A nanobody against a NUDIX hydrolase: which side chains suit this site?

How does a small binding domain hold a surface that is greasy in one place and strongly charged in the next? That is the problem here. The target is a NUDIX hydrolase from Bacillota, a member of a family best known for cleaving nucleoside diphosphate compounds. The site offers small and medium apolar side chains, several lysines and arginines, and a few acids. A binder has to cover the first group, avoid repelling the second and make use of the third.

Target sequence: MHDLTQKTRKKDIIFEGQILRVRKDEAEMPDGQIVEREVVEHPGGVGIALENEDGKFFLVRQWRYAQEQETLEFPAGKKEKGEDPLMTAMREIVEETGYEGCDWKYLGSMMPTPAYDTEVIELYYARKGAFRGQHLDSDEDLDVAAYSLEELTDAVLAGKLRDAKTMYLTLLLRELRARGEI
Starting nanobody sequence: QVQLQESGGGLVQAGGSLRLSCAASGGSISDYDIGWFRQAPGKEREFVAASYARAGYTYYADSVRGRFTISRDNAKNTVYLEMNSLKPEDTAVYYCAARDVRRVDIDPRTGYDFWGQGTQVTVSS

Predicted structure:
Amino acid sequence: MHDLTQKTRKKDIIFEGQILRVRKDEAEMPDGQIVEREVVEHPGGVGIALENEDGKFFLVRQWRYAQEQETLEFPAGKKEKGEDPLMTAMREIVEETGYEGCDWKYLGSMMPTPAYDTEVIELYYARKGAFRGQHLDSDEDLDVAAYSLEELTDAVLAGKLRDAKTMYLTLLLRELRARGEI
Amino acid sequence: QVQLQESGGGLVQAGGSLRLSCAASGGSISDYDIGWFRQAPGKEREFVAASYARAGYTYYADSVRGRFTISRDNAKNTVYLEMNSLKPEDTAVYYCAARDVRRVDIDPRTGYDFWGQGTQVTVSS
Repeated sequence: MHDLTQKTRKKDIIFEGQILRVRKDEAEMPDGQIVEREVVEHPGGVGIALENEDGKFFLVRQWRYAQEQETLEFPAGKKEKGEDPLMTAMREIVEETGYEGCDWKYLGSMMPTPAYDTEVIELYYARKGAFRGQHLDSDEDLDVAAYSLEELTDAVLAGKLRDAKTMYLTLLLRELRARGEI
Repeated sequence: QVQLQESGGGLVQAGGSLRLSCAASGGSISDYDIGWFRQAPGKEREFVAASYARAGYTYYADSVRGRFTISRDNAKNTVYLEMNSLKPEDTAVYYCAARDVRRVDIDPRTGYDFWGQGTQVTVSS
């Protein structure tokens, strides 16, 4: 029997911010040993591969404060409390790119940092729809451009794309296209 | 800010070889993608080769692939362009250029903010 469950004995909230909540838990190992577990709670979000008529995908260039550098990423956004992830994706893609998506396809989910972070990112594919105008939040500043999968794949291999969901989506989309699934 | 100085240019016969150097100061080449560009008289500047800050990744223009090799020596803070099988068409002023890896640009040919003054390469027939 290979049940690896660790049972939570106690949750201690040590920080509560606007986005994150940090806990120090006591957890019971399968053998009964009590250990401390540090957990970052994050509401999760969506990542979106939006393809235009030329077969290129929109990515956003933005400054990631914690990493002190620019990143180039597939459009993404946090879920609002209780929001269905598809509704999040449909709202966020308009906000960041100005375009609606159509013919939506769910691509699965990912855990970018399962060792200590509860974040789950739900991934979607869509074709570019009608232009509705970009509406960024007041604290957002980003550029949008479209790239071919060849460009993105080369950039992943060269170490230029380092955001986890962007690296994963790039290679996943390449495989899905090779199989004719998108 | 980083400063770049090219050296190693000169006159060479067709089929010969030269090695250009791009010495950096005021910054570490480990923080920069480095590109080589060239400009012949009356022509626009063109991309030759790039070395990304991550070791082992290089890019070459089609016209030089297989003949030119770009490399780095982090200890000397220098990037090299080894040019073999030189042709008269390779005659140009060669420039090295740098772009900060904290600014994302995935095209190896664009986004270079810091430039050297150039070194002349002349290939005689």

Residues are numbered sequentially along each chain as shown. The structures and the binding outcomes alike come from computer prediction; nothing here has been measured.

In the starting model, the nanobody uses all three of its variable loops. In CDR1, D33 forms a salt bridge with target K160. In CDR2, Y52 and Y57 lie against the target's A158 region. In CDR3, R102, R103 and V104 run along target residues Q69, E70 and their neighbors, while I106 sits among target L72, Y147 and A155. Binder R99 and R103 also lie close to target K160 and R61, positive charge near positive charge. Each trial below changes the reference, meaning the best design so far.

Q: Trial 1 makes one mutation, Y to Q at position 52 in CDR2. In the reference, Y52 packs against target A158 and K160. Does the mutation damage binding to the target?

A: It does; binding is predicted to suffer, and the reference stays. The model finds no reliable placement for Q52. A likely reason is that glutamine is polar and has no aromatic ring to cover A158 and the length of K160.

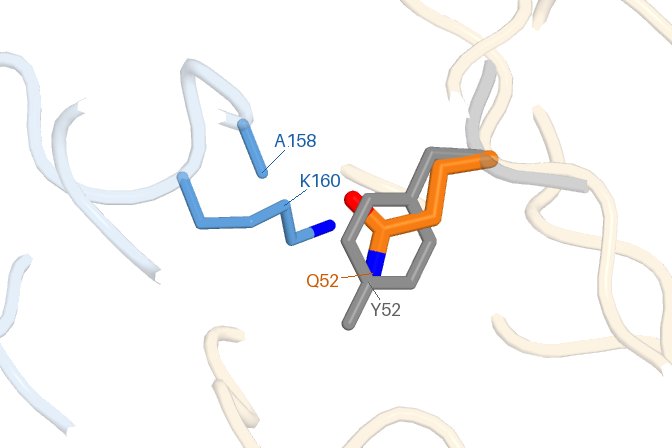
Close-up of Y52Q beside target residues A158 and K160, with the old side chain in gray, the new one in orange and the target in blue. In every panel, a dashed line is a polar contact in that particular model; the text counts only contacts that most of the models share.

Q: Trial 2 mutates R to N at position 102 in CDR3. R102 packs on target Q69, and its backbone pairs with the backbone of target E70. True or false: relative to the reference, this mutation would favor binding.

A: True; binding is predicted to improve, and R102N joins the reference. N102 itself only grazes Q69, so the gains lie elsewhere. Binder A55 now packs on target A158, the Y57 side chain hydrogen-bonds to target D154 instead of the backbone of L157, and the backbone of V101 hydrogen-bonds to target K160. Binder R103 gives up its packing on E70 but is also no longer crowded against target R61. Easing that repulsion may be part of the benefit.

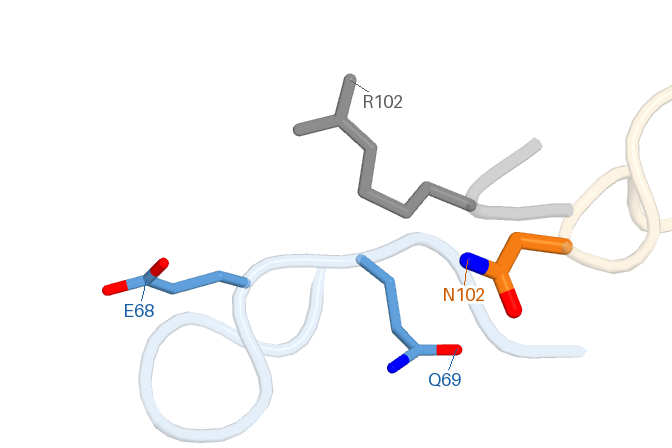
Close-up of R102N beside target residues E68 and Q69.

Q: Trial 3 returns to position 52 and mutates Y to L. Y52 still packs on target A158 and K160. Would you keep this variant or drop it?

A: Drop it; the prediction is weaker binding. L52 still rests on K160 but no longer on A158. Binder V104 picks up packing on target L72, while Y57 loses its hydrogen bond to D154. Leucine is apolar, so greasiness alone does not seem to be enough here; the broader ring of tyrosine probably covers more.

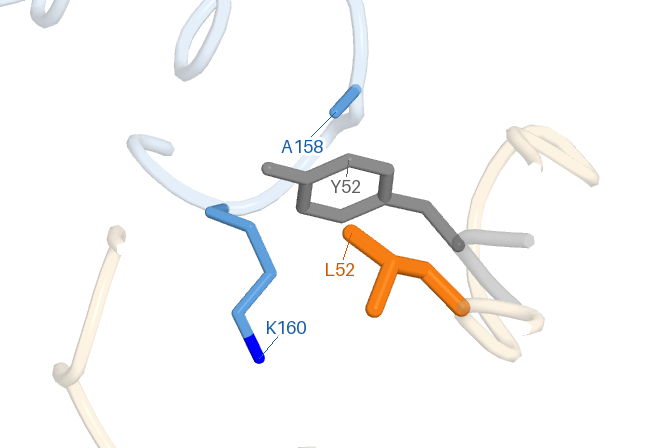
Close-up of Y52L beside target residues A158 and K160.

Q: Trial 4 mutates R to T at position 54 in CDR2. R54 packs along target R162, even though the two carry the same charge. Is the result a better binder, a worse binder or an equivalent one?

A: A much worse binder, by prediction, so the reference is unchanged. T54 has no dependable position in the model. Threonine is far shorter than arginine and probably cannot replace its packing on R162, which seems to matter more than the repulsion between the charges.

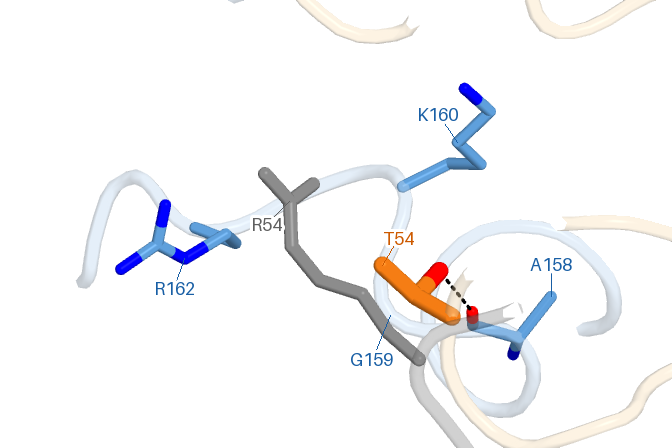
Close-up of R54T beside target residues A158, G159, K160 and R162.

Q: Trial 5 mutates D to S at position 105 in CDR3. D105 makes only slight contact with target K160. Does the mutation damage binding?

A: It does, according to the prediction, and the reference stands. S105 touches K160 just as lightly as D105 did, so the contacts do not explain the loss. One possibility is that the site misses a negative charge near the positive K160.

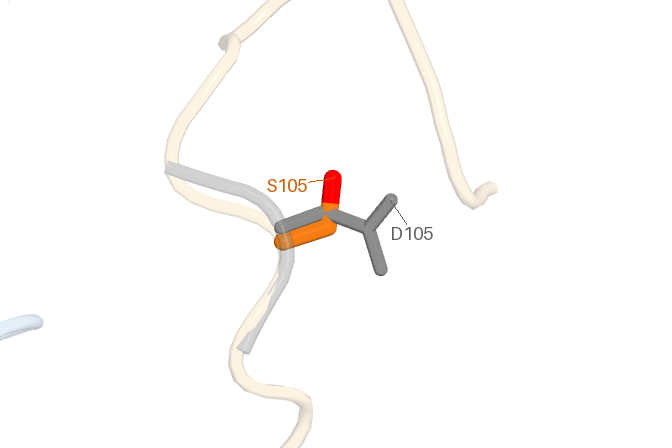
Close-up of D105S, with no target residue near enough to be drawn.

Q: Trial 6 combines two mutations, Y to K at position 52 and I to V at position 106. Y52 packs on target A158 and K160; I106, in CDR3, packs on target L72, Y147, E151 and A155. True or false: the pair would favor binding.

A: False; it is predicted to disfavor binding strongly, and neither mutation is carried forward. Neither new side chain is placed with confidence. K52 would bring a positive charge towards K160, and V106 is slightly smaller than isoleucine. Either change could hurt, and the trial cannot separate them.

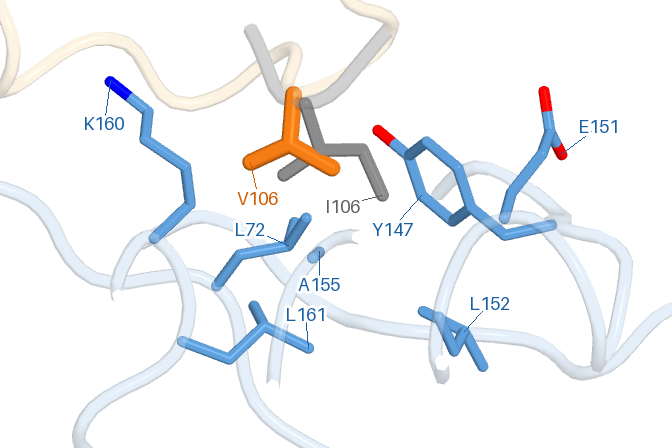
Close-up of I106V, laid onto the earlier design's pose, among target residues L72, Y147, E151, L152, A155, K160 and L161.

Q: Trial 7 changes the same two positions, with Y to F at position 52 and I to S at position 106. The old contacts are as before: Y52 on A158 and K160, I106 among L72, Y147, E151 and A155. Keep the variant or drop it?

A: Drop it; binding is expected to be far weaker. Again the model settles on no position for either residue. F52 keeps the aromatic ring and loses only the hydroxyl, whereas S106 puts a small polar group where a greasy one sat. The serine looks the likelier culprit, but that is a guess, because the two were not tried apart.

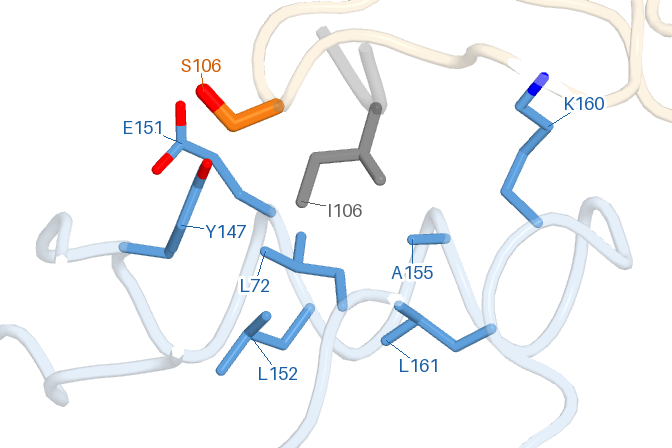
Close-up of I106S, laid onto the earlier design's pose, among target residues L72, Y147, E151, L152, A155, K160 and L161.

Q: Trial 8 pairs R to A at position 99 with I to L at position 106. R99, in CDR3, sits near target K160, like charge near like charge, and I106 fills its usual apolar spot. Better, worse or equivalent?

A: Much worse, the model predicts, and the reference holds. Both A99 and L106 lack a trustworthy placement. Removing the positive charge at position 99 should ease repulsion, so the trouble may lie with leucine, which is as greasy as isoleucine but branches differently. The pairing leaves that unproven.

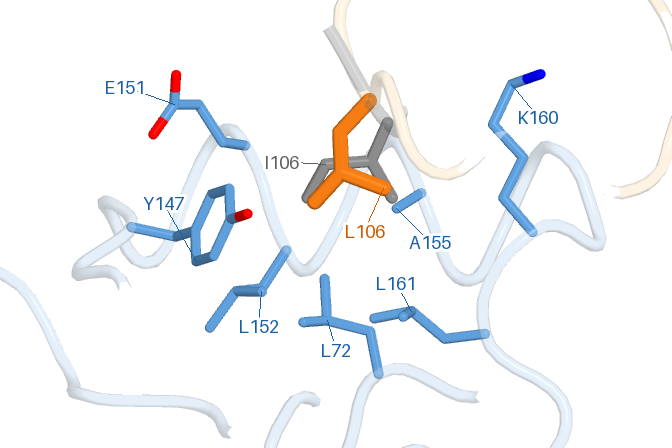
Close-up of I106L among target residues L72, Y147, E151, L152, A155, K160 and L161.

Q: Trial 9 makes a single mutation, Y to D at position 52, where tyrosine packs on target A158 and K160. Does it damage binding?

A: It does, and severely, by prediction; the reference keeps its tyrosine. D52 has no settled position. On paper an acid could attract K160, but aspartate is small and charged, and probably cannot make up for the lost aromatic surface.

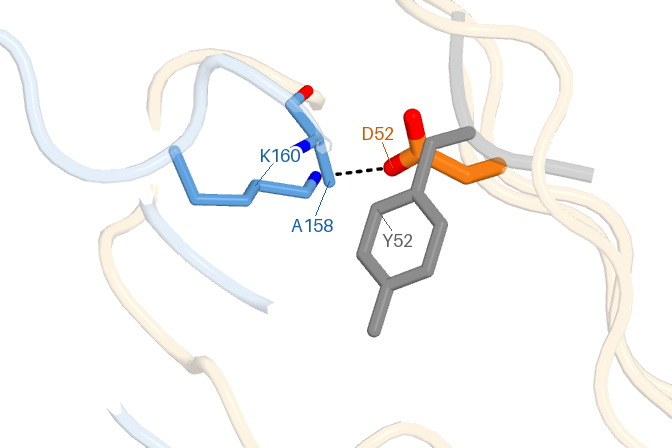
Close-up of Y52D beside target residues A158 and K160.

Q: Trial 10 joins R to S at position 99 with V to W at position 104, both in CDR3. R99 lies near target K160 with the same charge; V104 packs on target R61, E70 and T71. True or false: the pair would favor binding.

A: True; binding is predicted to improve, and both mutations enter the reference. S99 makes no lasting contact. W104 packs on R61, E70 and L72 and hydrogen-bonds to E70, while binder I106 now also reaches target L161. Tryptophan's large aromatic surface and the removal of a repelling charge may both help, but their shares cannot be told apart.

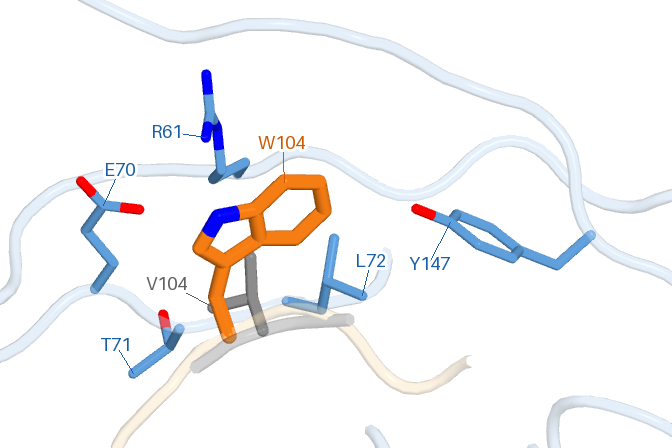
Close-up of V104W beside target residues R61, E70, T71, L72 and Y147.

Q: Trial 11 mutates Y to M at position 59 in CDR2. Y59 only brushes target D154. Keep it or drop it?

A: Drop it; a large loss of binding is predicted. M59 brushes D154 much as the tyrosine did, but its surroundings shift. Binder P108 now packs on target D154 and A158, and R109 forms a salt bridge with D154. In exchange, Y57 loses its hydrogen bond to D154 and its packing on A158, and V101 loses its backbone hydrogen bond to K160. Tyrosine may help hold CDR2 in place, though the contacts alone do not settle why the loss is so large.

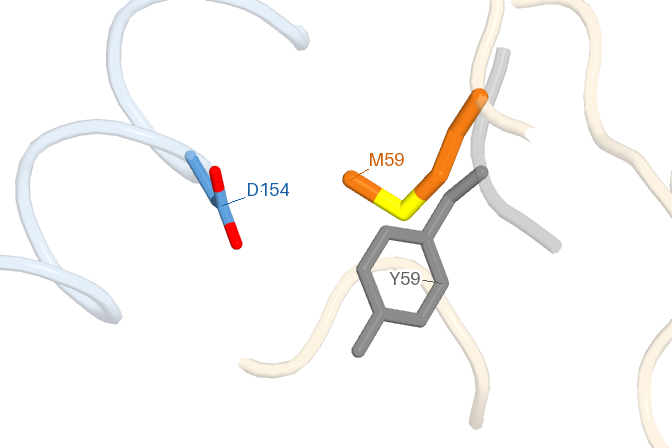
Close-up of Y59M beside target residue D154.

Q: Trial 12 combines Y to W at position 52 with R to E at position 54. Y52 packs on target A158 and K160, and R54 packs on R162 despite their matching charges. Better, worse or equivalent?

A: Much worse, as predicted, and the reference stays. Neither W52 nor E54 is placed reliably. Glutamate should attract R162, yet the pair fails. Tryptophan may be too bulky for position 52, or the longer arginine may be needed at 54; the trial does not say which.

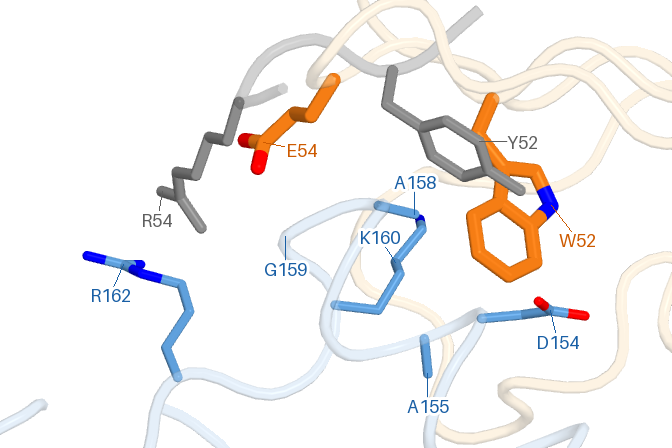
Close-up of Y52W and R54E beside target residues D154, A155, A158, G159, K160 and R162.

Q: Trial 13 mutates D to K at position 33 in CDR1, where aspartate forms a salt bridge with target K160. Does this damage binding?

A: It does, with a large predicted loss, and D33 remains. K33 finds no firm position. The likely reason is simple: an attraction between opposite charges becomes a repulsion between two lysines.

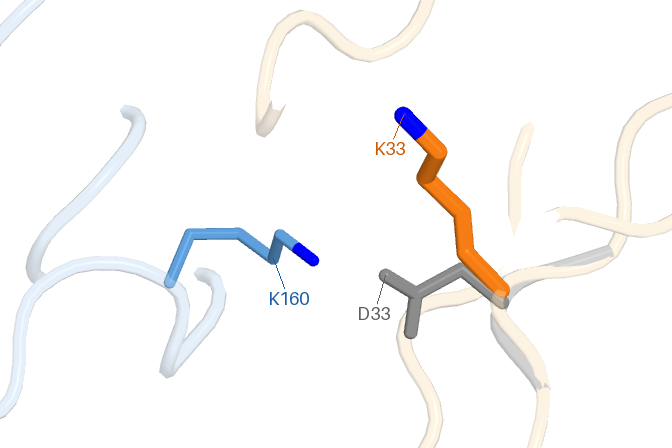
Close-up of D33K, laid onto the earlier design's pose, beside target residue K160.

Q: Trial 14 mutates W to R at position 104. W104 packs on target R61, E70 and L72 and hydrogen-bonds to E70. True or false: arginine here would favor binding.

A: False; it is predicted to disfavor binding strongly. R104 does form salt bridges with target E70 and D143, and its backbone hydrogen-bonds to R61. But it also sits near R61 with the same charge and no longer packs on L72. Elsewhere, I106 gains packing on K160, and P108 on D154 and A158, while Y52 loses K160 and Y57 loses both D154 and A158. Repulsion from R61 and the lost aromatic surface probably outweigh the new salt bridges.

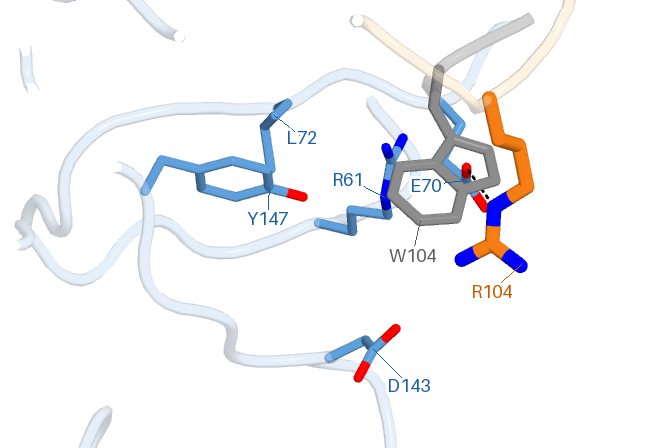
Close-up of W104R beside target residues R61, E70, L72, D143 and Y147.

Q: Trial 15 mutates G to D at position 56 in CDR2. G56 has no lasting contact with the target. Keep the variant or drop it?

A: Keep it; binding is predicted to improve, and G56D joins the reference. D56 makes no steady contact either, so the contacts leave the gain unexplained. A negative charge facing a surface rich in lysine and arginine may help from a distance.

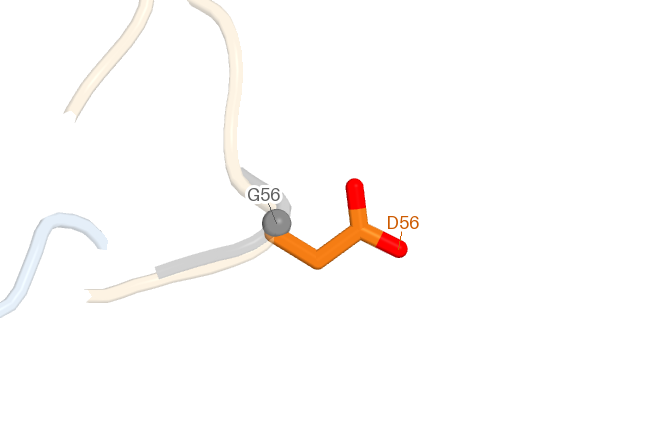
Close-up of G56D, with no target residue near enough to be drawn.

Q: Which design is the overall best?

A: The one left after trial 15, which carries R102N, R99S, V104W and G56D. It is predicted to bind far better than the starting nanobody, and its modelled interface is confident.

Best design sequence: QVQLQESGGGLVQAGGSLRLSCAASGGSISDYDIGWFRQAPGKEREFVAASYARADYTYYADSVRGRFTISRDNAKNTVYLEMNSLKPEDTAVYYCAASDVNRWDIDPRTGYDFWGQGTQVTVSS

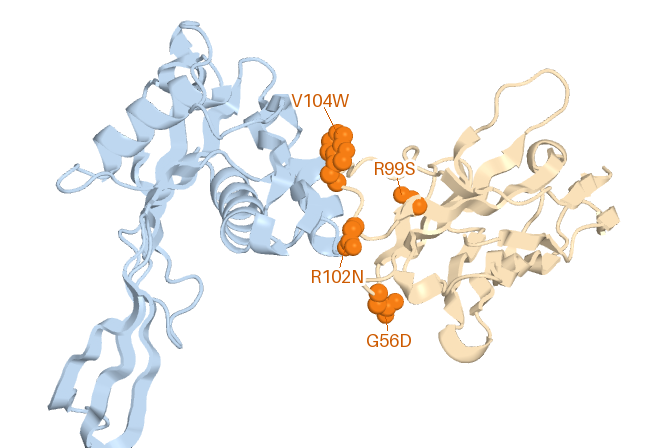
The whole complex, with the target in pale blue, the binder in pale orange and the side chains that differ from the start as orange spheres.

Q: What does this target want from a binder?

A: The predictions favor an aromatic residue at 52, against target A158 and K160. Tyrosine is the best residue tried: glutamine, leucine and aspartate all fail alone, while lysine, phenylalanine and tryptophan were tested only alongside other mutations. They favor a long arginine at 54 over threonine, and an acid at 33 to pair with K160. Isoleucine looks best at 106, in the apolar spot near L72, Y147, A155 and L161, though every substitute there came with a second change. At 104, tryptophan is clearly preferred to arginine; its edge over valine is less certain, because R99S arrived with it. Tyrosine at 59 and aspartate at 105 are worth keeping even though they barely meet the target.

What should be avoided is extra positive charge facing K160 or R61, and small or polar replacements where a side chain covers apolar surface. New contacts are no guarantee either: W104R gains salt bridges and is still predicted to bind much worse.